Researcher: The surface this antibody Fv covers is an arginine-rich patch of helices and adjoining loops on a TetR family transcriptional regulator from Actinomyces.

The target sequence is MERDEIIESIVSEYDLEAGFIGQLRMRRFDRAGARRISDAIRRISPEGDVFDIRMARHLYAIPILAYWQRERLPSGEQCDLDEFVDRLFEVCVHALGAP

The starting Fv is VH: EVKLHQSGAELVNPGASVKISCKAPGYTSTDYYIEWVKQRPGHGLEWIGEIDLFTGETNYNEKFKDKATFTADTSSNTAYMQLSSLTSDDSAVYYCAKDDLQYWGQGTTVTVSS VL: DIELTQSPSSMYASLGERVTITCKASQDIRSNVNWFQQKPGKSPKTLIYHASKLLDGVPSRFSGSGSGQDYSLIISSLEFEDMGIYYCLQHSYNPLTFGGGTKLELK

Predicted starting complex, target first:
């Protein structure tokens, strides 16, 4: 199922070496990983008012986990992280609709 | 095939500004980013930054943050890059590209004259 | 910034020869590497993405390999139309950076 593939793609981003979240914990802003996450979220298509709770958990966890790593990043990459979080919010609005 | 179309060559005076356009095809992928690249003979290629045509969010290479400004017109799938306070160092070919630089525009030559 | 060092900077090769161009990154870039060709007065044409995947329409004589910090572009049998300048690019970390290029000329 396409939804399961999207979720599996996002779950891989927690990997300590290969994933975006893992790279943040290693004090690196992984641009390619940020792009993979944004693109995966853009593929979300809610079915009416029904939404997969597994996906919802990732949508709120990723920005929180990323923000917790902000102060550990080199200063130039702190800006990159801030822009990722802003972009992620905008991508979520487009995927899920405006509140 | 993805085709990016850029605006034509520009001959401009020092201190002026120039605005380059890059029209992308309609959204057929999940990647709406447009990358901007500078190519100058003897200096190689440099990434200027990117804009998301869908959200309008921008990300600049620190080296270019005071030189380049990205905007977008989502209704026409067109990205713009404005270069300000032009000097001879800004004379170059500027490319837009899509899908992590897999597909490239034809280039726009900017020549800053005396 | 991640530095990409291409080798060689220029070379001459004969038709039918196997050509290898290398790109060494200053850090692990996790296969987020593109290779592209540029001919004089033309825009870049991407050949390989994600280190080893051929872009549609690119001849099968082109291939890419590598991981970590070390990547290669291989032309299995050089043809006349393959002359030009070849670049690597990393898009794993900001800012995106490019190799210095490899000029390939017919011997």
């Amino acid at each position: 199922m396409e939804r399961d593939e999207i979720i599996e793609s996002i779950v891989s981003e927690y990997d300590l070496e290969a994933g975006f979240i893992g790279q943040l914990r290693m004090r690196r802003f992984d641009r390619a990983g940020a792009r993979r996450i944004s693109d995966a979220i853009r593929r979300i298509s809610p079915e009416g008012d029904v939404f997969d709770i597994r996906m919802a958990r990732h949508l709120y966890a990723i920005p929180i986990l990323a923000y917790w790593q902000r102060e550990r990043l080199p200063s130039g990459e702190q800006c990159d992280l801030d822009e990722f979080v802003d972009r992620l919010f905008e991508v979520c609005v487009h995927a899920l609709g405006a509140p | 095939e993805v085709k990016l179309h850029q605006s034509g060559a520009e001959l401009v005076n020092p201190g002026a500004s120039v605005k380059i356009s890059c029209k992308a095809p309609g959204y057929t992928s999940t990647d709406y980013y447009i990358e901007w690249v500078k190519q100058r003979p003897g200096h190689g290629l440099e990434w200027i930054g990117e804009i998301d045509l869908f959200t309008g969010e921008t990300n600049y290479n620190e080296k270019f943050k005071d030189k380049a400004t990205f905007t977008a017109d989502t209704s026409s799938n067109t990205a713009y890059m404005q270069l300000s306070s032009l000097t001879s160092d800004d004379s170059a070919v500027y490319y837009c590209a899509k899908d992590d630089l897999q597909y490239w525009g034809q280039g726009t030559t900017v020549t800053v004259s005396s | 910034d991640i530095e990409l060092t291409q080798s060689p900077s220029s070379m001459y090769a004969s038709l039918g020869e196997r050509v290898t161009i290398t790109c060494k990154a200053s850090q692990d870039i996790r296969s987020n590497v593109n290779w592209f060709q540029q001919k004089p007065g033309k825009s870049p044409k991407t050949l390989i993405y994600h280190a080893s995947k051929l872009l549609d329409g690119v001849p099968s004589r082109f291939s890419g390999s590598g991981s970590g910090q070390d990547y290669s572009l291989i032309i299995s049998s050089l043809e006349f139309e393959d002359m030009g300048i070849y670049y690597c690019l990393q898009h794993s970390y900001n800012p995106l950076t490019f190799g210095g290029g490899t000029k390939l000329e017919l011997k």

Modeller: The structures and binding effects are all model predictions, and experiments might disagree. Numbering is sequential along each chain, not by an antibody scheme. Binder residues carry HC or LC for heavy or light chain, and unlabelled ones are the target's.

Researcher: LC R30 in CDR-L1 forms a salt bridge with D30 and touches A18 and Q23, while the backbone of LC S92 in CDR-L3 bonds to R31 and A32. What about LC R to G at position 30 and S to G at position 92?

Modeller: That mutant is predicted to bind worse, with no reliable pose. The salt bridge goes unreplaced, and two glycines may loosen the loops.

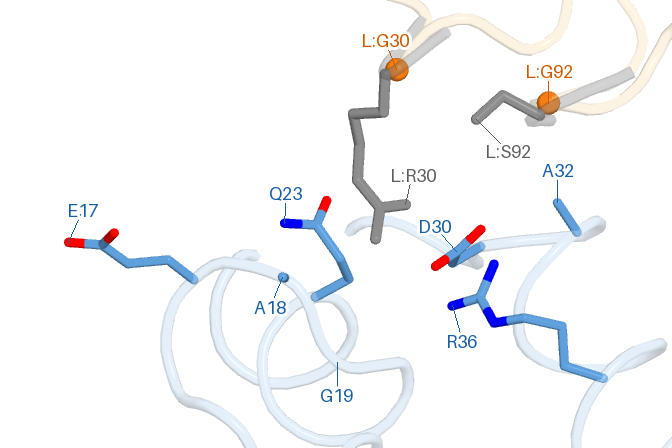
LC R to G at position 30 and S to G at position 92 near A18, Q23 and D30, with old side chains gray, new ones orange and target residues blue. Only one of the repeated predictions is pictured each time, with dashes for its possible hydrogen bonds; the discussion ignores those that don't recur across predictions.

Researcher: In CDR-H1, HC T30 rests against D39 and R43, and HC Y33 against R35 and R87, hydrogen bonding to the latter. Suppose we make HC T to K at position 30 and Y to W at position 33?

Modeller: The pair is predicted to bind worse. Without a dependable pose, neither mutation can be singled out.

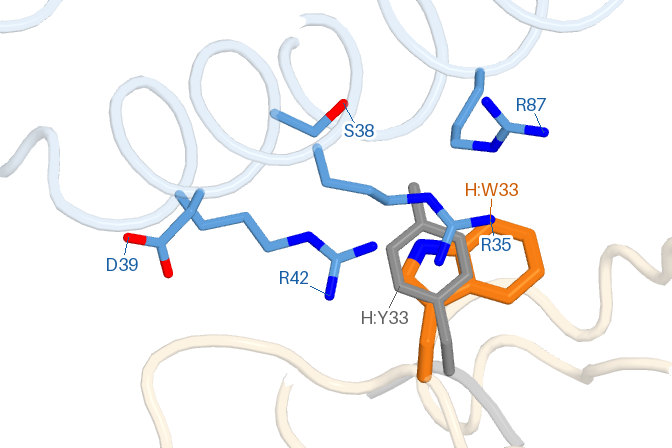
HC Y to W at position 33, with R35, D39 and R87.

Researcher: Take HC Y to L at position 32 and F to G at position 54, plus LC H to D at position 91 and L to V at position 96. The HC residues touch R42 and H94 respectively, and both LC residues meet R31.

Modeller: This is predicted to bind worse, and its placement is uncertain. All four side chains shrink, which may cost packing.

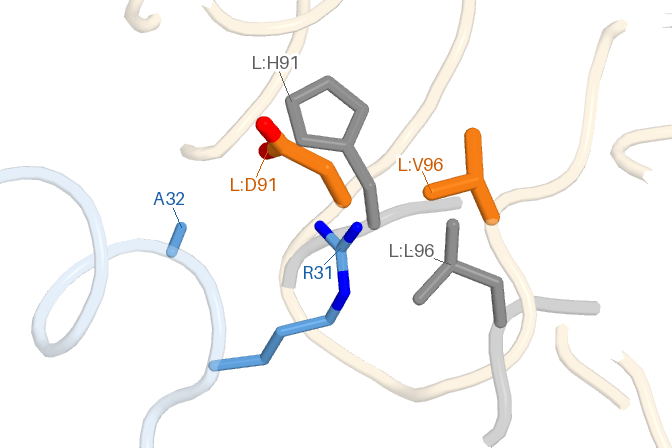
LC H to D at position 91 and L to V at position 96, with R31 and A32.

Researcher: HC D52 in CDR-H2 pairs with R42, as LC R30 does with D30. How about HC D to H at position 52 with LC R to N at position 30?

Modeller: Again the mutant is predicted to bind worse, with no trustworthy pose. Giving up two salt bridges at once is a plausible cause.

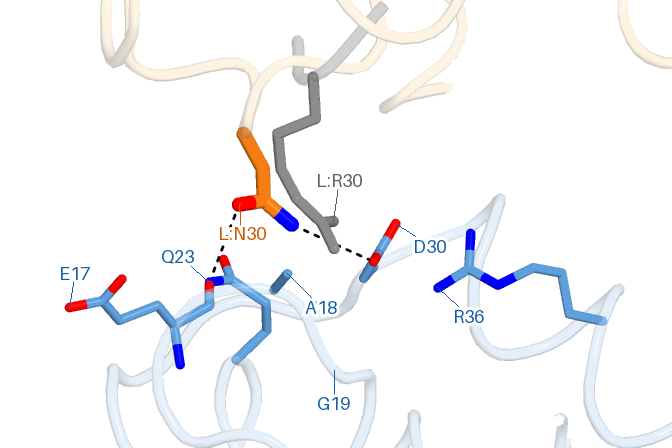
LC R to N at position 30, with A18, Q23 and D30.

Researcher: Consider HC Y to W at position 33, D to H at position 52, T to D at position 55 and E to Y at position 57. HC Y33 meets R35 and R87, HC D52 pairs with R42, HC T55 touches E90, and HC E57 lies against R87 and E90.

Modeller: This set is predicted to bind better and becomes the current lead. HC W33 packs on R35 and hydrogen bonds to D39, HC H52 hydrogen bonds to R42, and HC D55 takes over the R42 salt bridge. HC Y57 lies on R87 without putting an acid beside E90. The tryptophan and histidine each appeared in a losing mutant, so their partners probably matter.

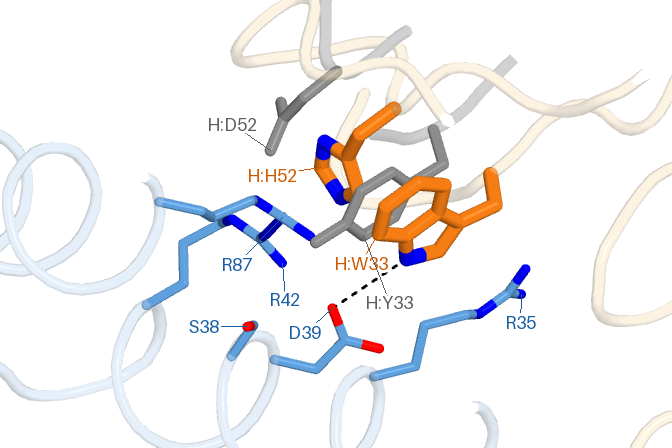
HC Y to W at position 33 and D to H at position 52, with R35, D39 and R42.

Researcher: LC R30 still pairs with D30, close to the like-charged R36, and LC S92 bonds through its backbone. What of LC R to S at position 30 and S to R at position 92?

Modeller: The swap is predicted to bind better, so it joins the current lead. LC S30 only grazes A18, but LC R92 keeps the backbone bonds, pairs with D30, packs on Q23 and hydrogen bonds to the backbone of E17 and A18. The arginine seems better placed here, and the earlier mutants that removed LC R30 offered no such replacement.

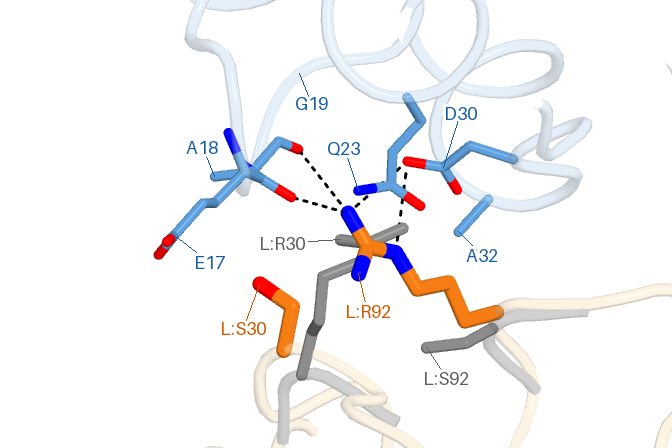
LC S to R at position 92 and R to S at position 30, with E17, A18, Q23 and D30.

Researcher: Consider LC N to S at position 32, Y to D at position 93, N to I at position 94 and L to A at position 96. LC Y93 bonds to Q23 and covers R28, F29 and D30, and LC L96 touches R31. LC N32 brushes A32 and R36, and LC N94 brushes R31 and D80.

Modeller: They are predicted to bind worse, and the pose moves. LC D93 pairs with R28 but sits near D30, LC I94 touches R31 and A32, and the other two make no lasting contact. Lost aromatic packing and two broken HC salt bridges may outweigh the gains.

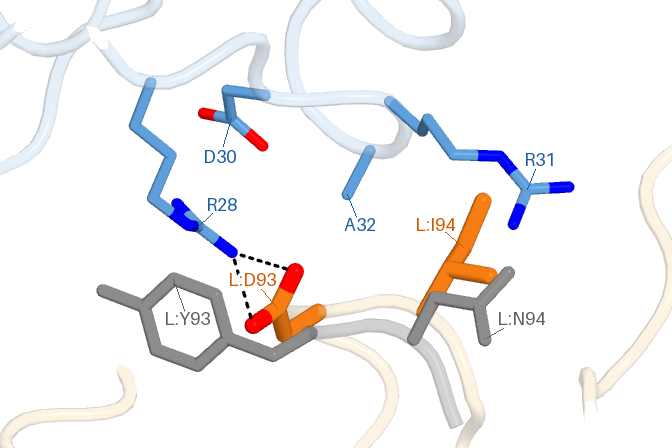
LC Y to D at position 93 and N to I at position 94, with R28, D30 and R31, the old binder overlaid on the new pose.

Researcher: And LC L to V at position 96 alone, where leucine leans on R31?

Modeller: It is predicted to bind worse. Valine still touches R31, and HC E35 even gains a salt bridge there, so the contacts don't explain it.

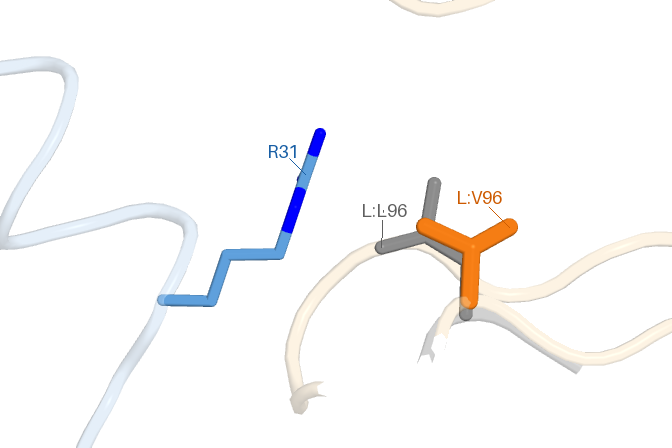
LC L to V at position 96, with R31.

Researcher: HC D100 in CDR-H3 pairs with R31 and R35. What about HC D to E at position 100, with LC S to Y at position 30, R to Q at position 92 and L to E at position 96? Those LC residues meet A18, the loop around D30, and R31, respectively.

Modeller: That mutant is predicted to bind far worse, in a shifted pose. LC Y30 reaches E77 and LC E96 pairs with R31, but HC E100 loses both salt bridges and LC Q92 cannot form one with D30. Keeping a charge seems insufficient if it lands elsewhere.

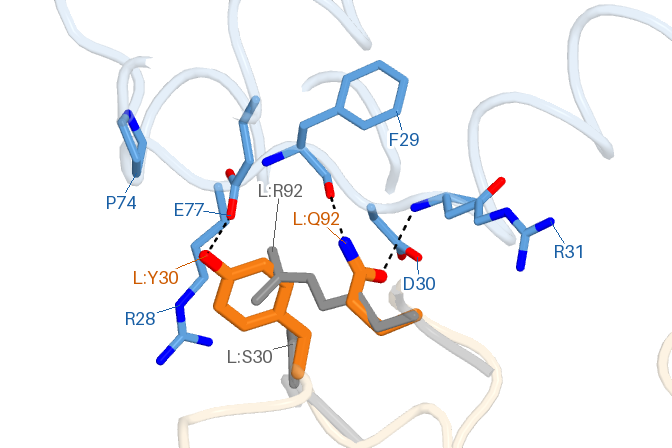
LC R to Q at position 92 and S to Y at position 30, with F29, R31 and E77, the old binder overlaid on the new pose.

Researcher: HC F54 rests on H94, and LC R92 holds D30 and the neighbouring loop. How do HC F to D at position 54 and LC R to Y at position 92 fare?

Modeller: Together they are predicted to bind far worse, leaving no credible pose. Tyrosine cannot supply the charge facing D30, though the mutations aren't separated here.

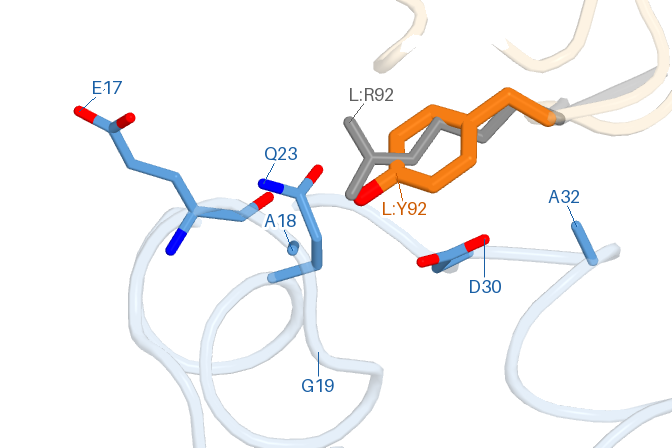
LC R to Y at position 92, overlaid on the earlier pose with E17, A18 and D30.

Researcher: Take HC Y to P at position 32 and G to S at position 56, with LC N to Y at position 32 and N to S at position 94. HC Y32 now has no lasting contact, the HC G56 backbone bonds to R87, and both asparagines only skim the target.

Modeller: The combination is predicted to bind better and becomes the current lead. HC P32 packs on D39, LC S94 on R31, and LC Y32 on A32 while hydrogen bonding to R36. HC S56 makes no steady contact, and HC F54 leaves H94. Filling out loose contacts may help, as may new salt bridges from HC D31 to R35 and HC E35 to R31.

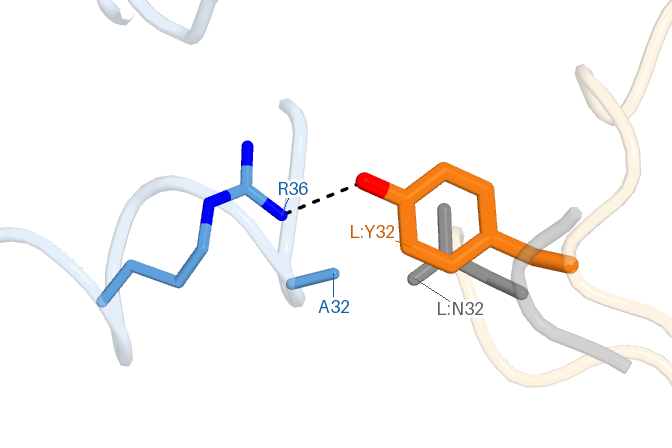
LC N to Y at position 32, with A32 and R36.

Researcher: HC E35 and HC D100 each pair with R31 and R35, LC D28 grazes R28, and the LC H91 backbone bonds to R31. Suppose HC E to Q at position 35 and D to Y at position 100, plus LC D to N at position 28 and H to R at position 91?

Modeller: This is predicted to bind far worse, and no pose is convincing. Removing three acids and adding an arginine probably suits such a positive surface poorly.

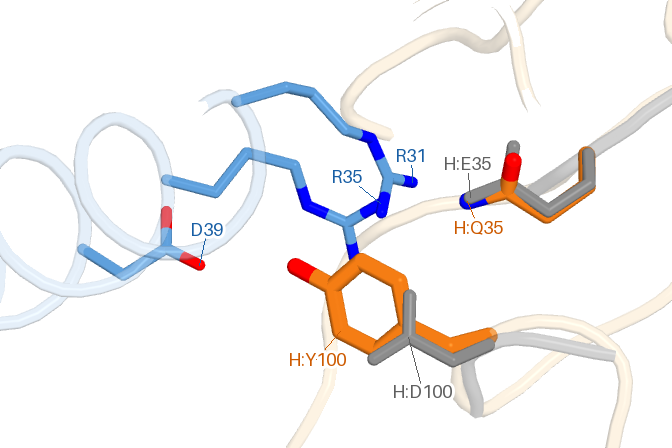
HC D to Y at position 100 and E to Q at position 35, overlaid on the earlier pose with R31 and R35.

Researcher: What about HC T to K at position 30 and F to D at position 54, with LC S to N at position 31 and R to K at position 92? HC T30 and LC S31 make no lasting contact, HC F54 skims R42, and LC R92 meets A18, Q23 and D30.

Modeller: The mutant is predicted to bind worse. LC K92 keeps the D30 salt bridge but loses A18 and Q23, while the other three show no change in contacts. That makes the lysine at LC position 92 a suspect.

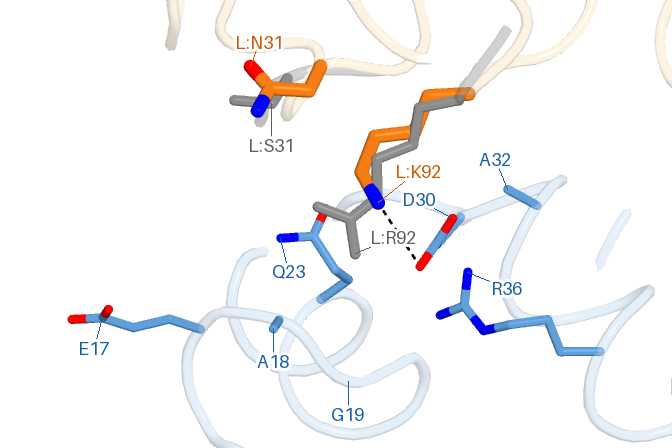
LC R to K at position 92 and S to N at position 31, with A18, Q23 and D30.

Researcher: And HC F to D at position 54 by itself, where the ring skims R42?

Modeller: Alone it is predicted to bind better, and enters the current lead. The aspartate also just grazes R42, so direct contacts give no explanation, though negative charge near arginines may help. Its earlier losing combinations both also replaced LC R92.

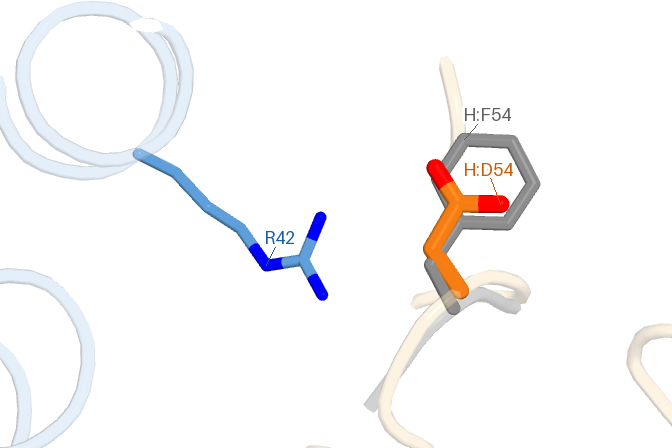
HC F to D at position 54, with R42.

Researcher: HC D55 now pairs with R42 and R87, and HC Y57 lies on R87. What of HC D to Y at position 55 and Y to Q at position 57?

Modeller: Those are predicted to bind far worse, with no well-defined pose. Losing both the acid and the neighbouring ring probably releases these arginines.

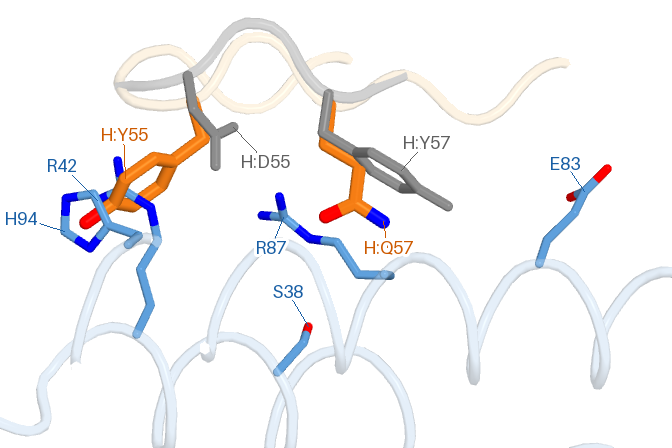
HC D to Y at position 55 and Y to Q at position 57, overlaid on the earlier pose with R42 and R87.

Researcher: What about only LC R to K at position 92, where arginine contacts E17, A18, Q23 and D30?

Modeller: It is predicted to bind far worse. Lysine retains the D30 salt bridge and the backbone bonds to R31 and A32, but loses E17, A18 and Q23. Arginine's broad guanidinium group, with several hydrogen bond donors, seems to provide what charge alone cannot.

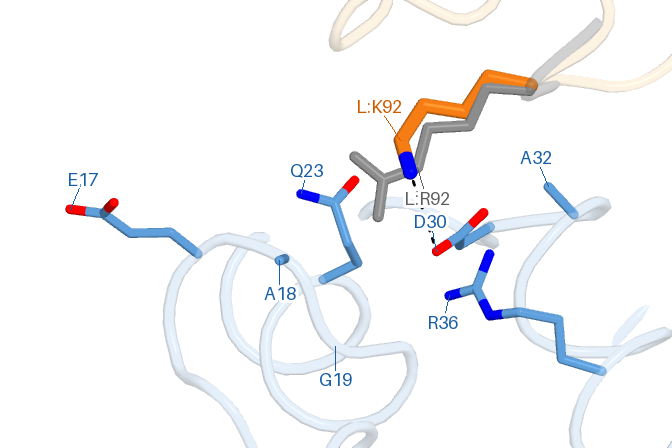
LC R to K at position 92, with E17, A18, Q23 and D30.

Researcher: Which design comes out best overall?

Modeller: The current lead, completed by HC F to D at position 54. It is predicted to bind far better than the start, with a confidently modelled interface.

Its sequence is VH: EVKLHQSGAELVNPGASVKISCKAPGYTSTDPWIEWVKQRPGHGLEWIGEIHLDDSYTNYNEKFKDKATFTADTSSNTAYMQLSSLTSDDSAVYYCAKDDLQYWGQGTTVTVSS VL: DIELTQSPSSMYASLGERVTITCKASQDISSYVNWFQQKPGKSPKTLIYHASKLLDGVPSRFSGSGSGQDYSLIISSLEFEDMGIYYCLQHRYSPLTFGGGTKLELK

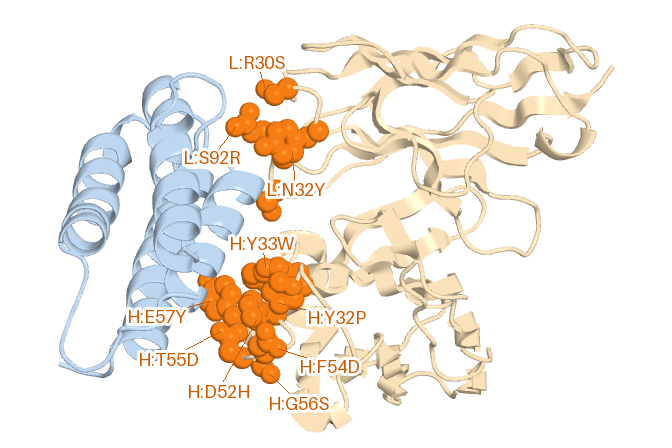
The final complex, with the target pale blue, the binder pale orange and side chains that differ from the start as orange spheres.

Researcher: So what does this target want from a binder?

Modeller: The predictions favor acids facing its arginines: HC D31, E35, E50 and D100 around R35 and R31, and HC D55 between R42 and R87. They favor rings alongside, with HC W33 on R35 and D39, HC H52 on R42, HC Y57 on R87, LC Y32 at A32 and R36, and LC Y93 across R28 to D30. Most of these were never mutated alone.

Single mutations give the clearest preferences: arginine at LC position 92 for D30 and the E17 and A18 backbone, leucine over valine at LC position 96, and aspartate over phenylalanine at HC position 54. The predictions argue against stripping the central acids or trusting conservative substitutions, since even lysine for arginine can lose contacts that a matching charge does not replace.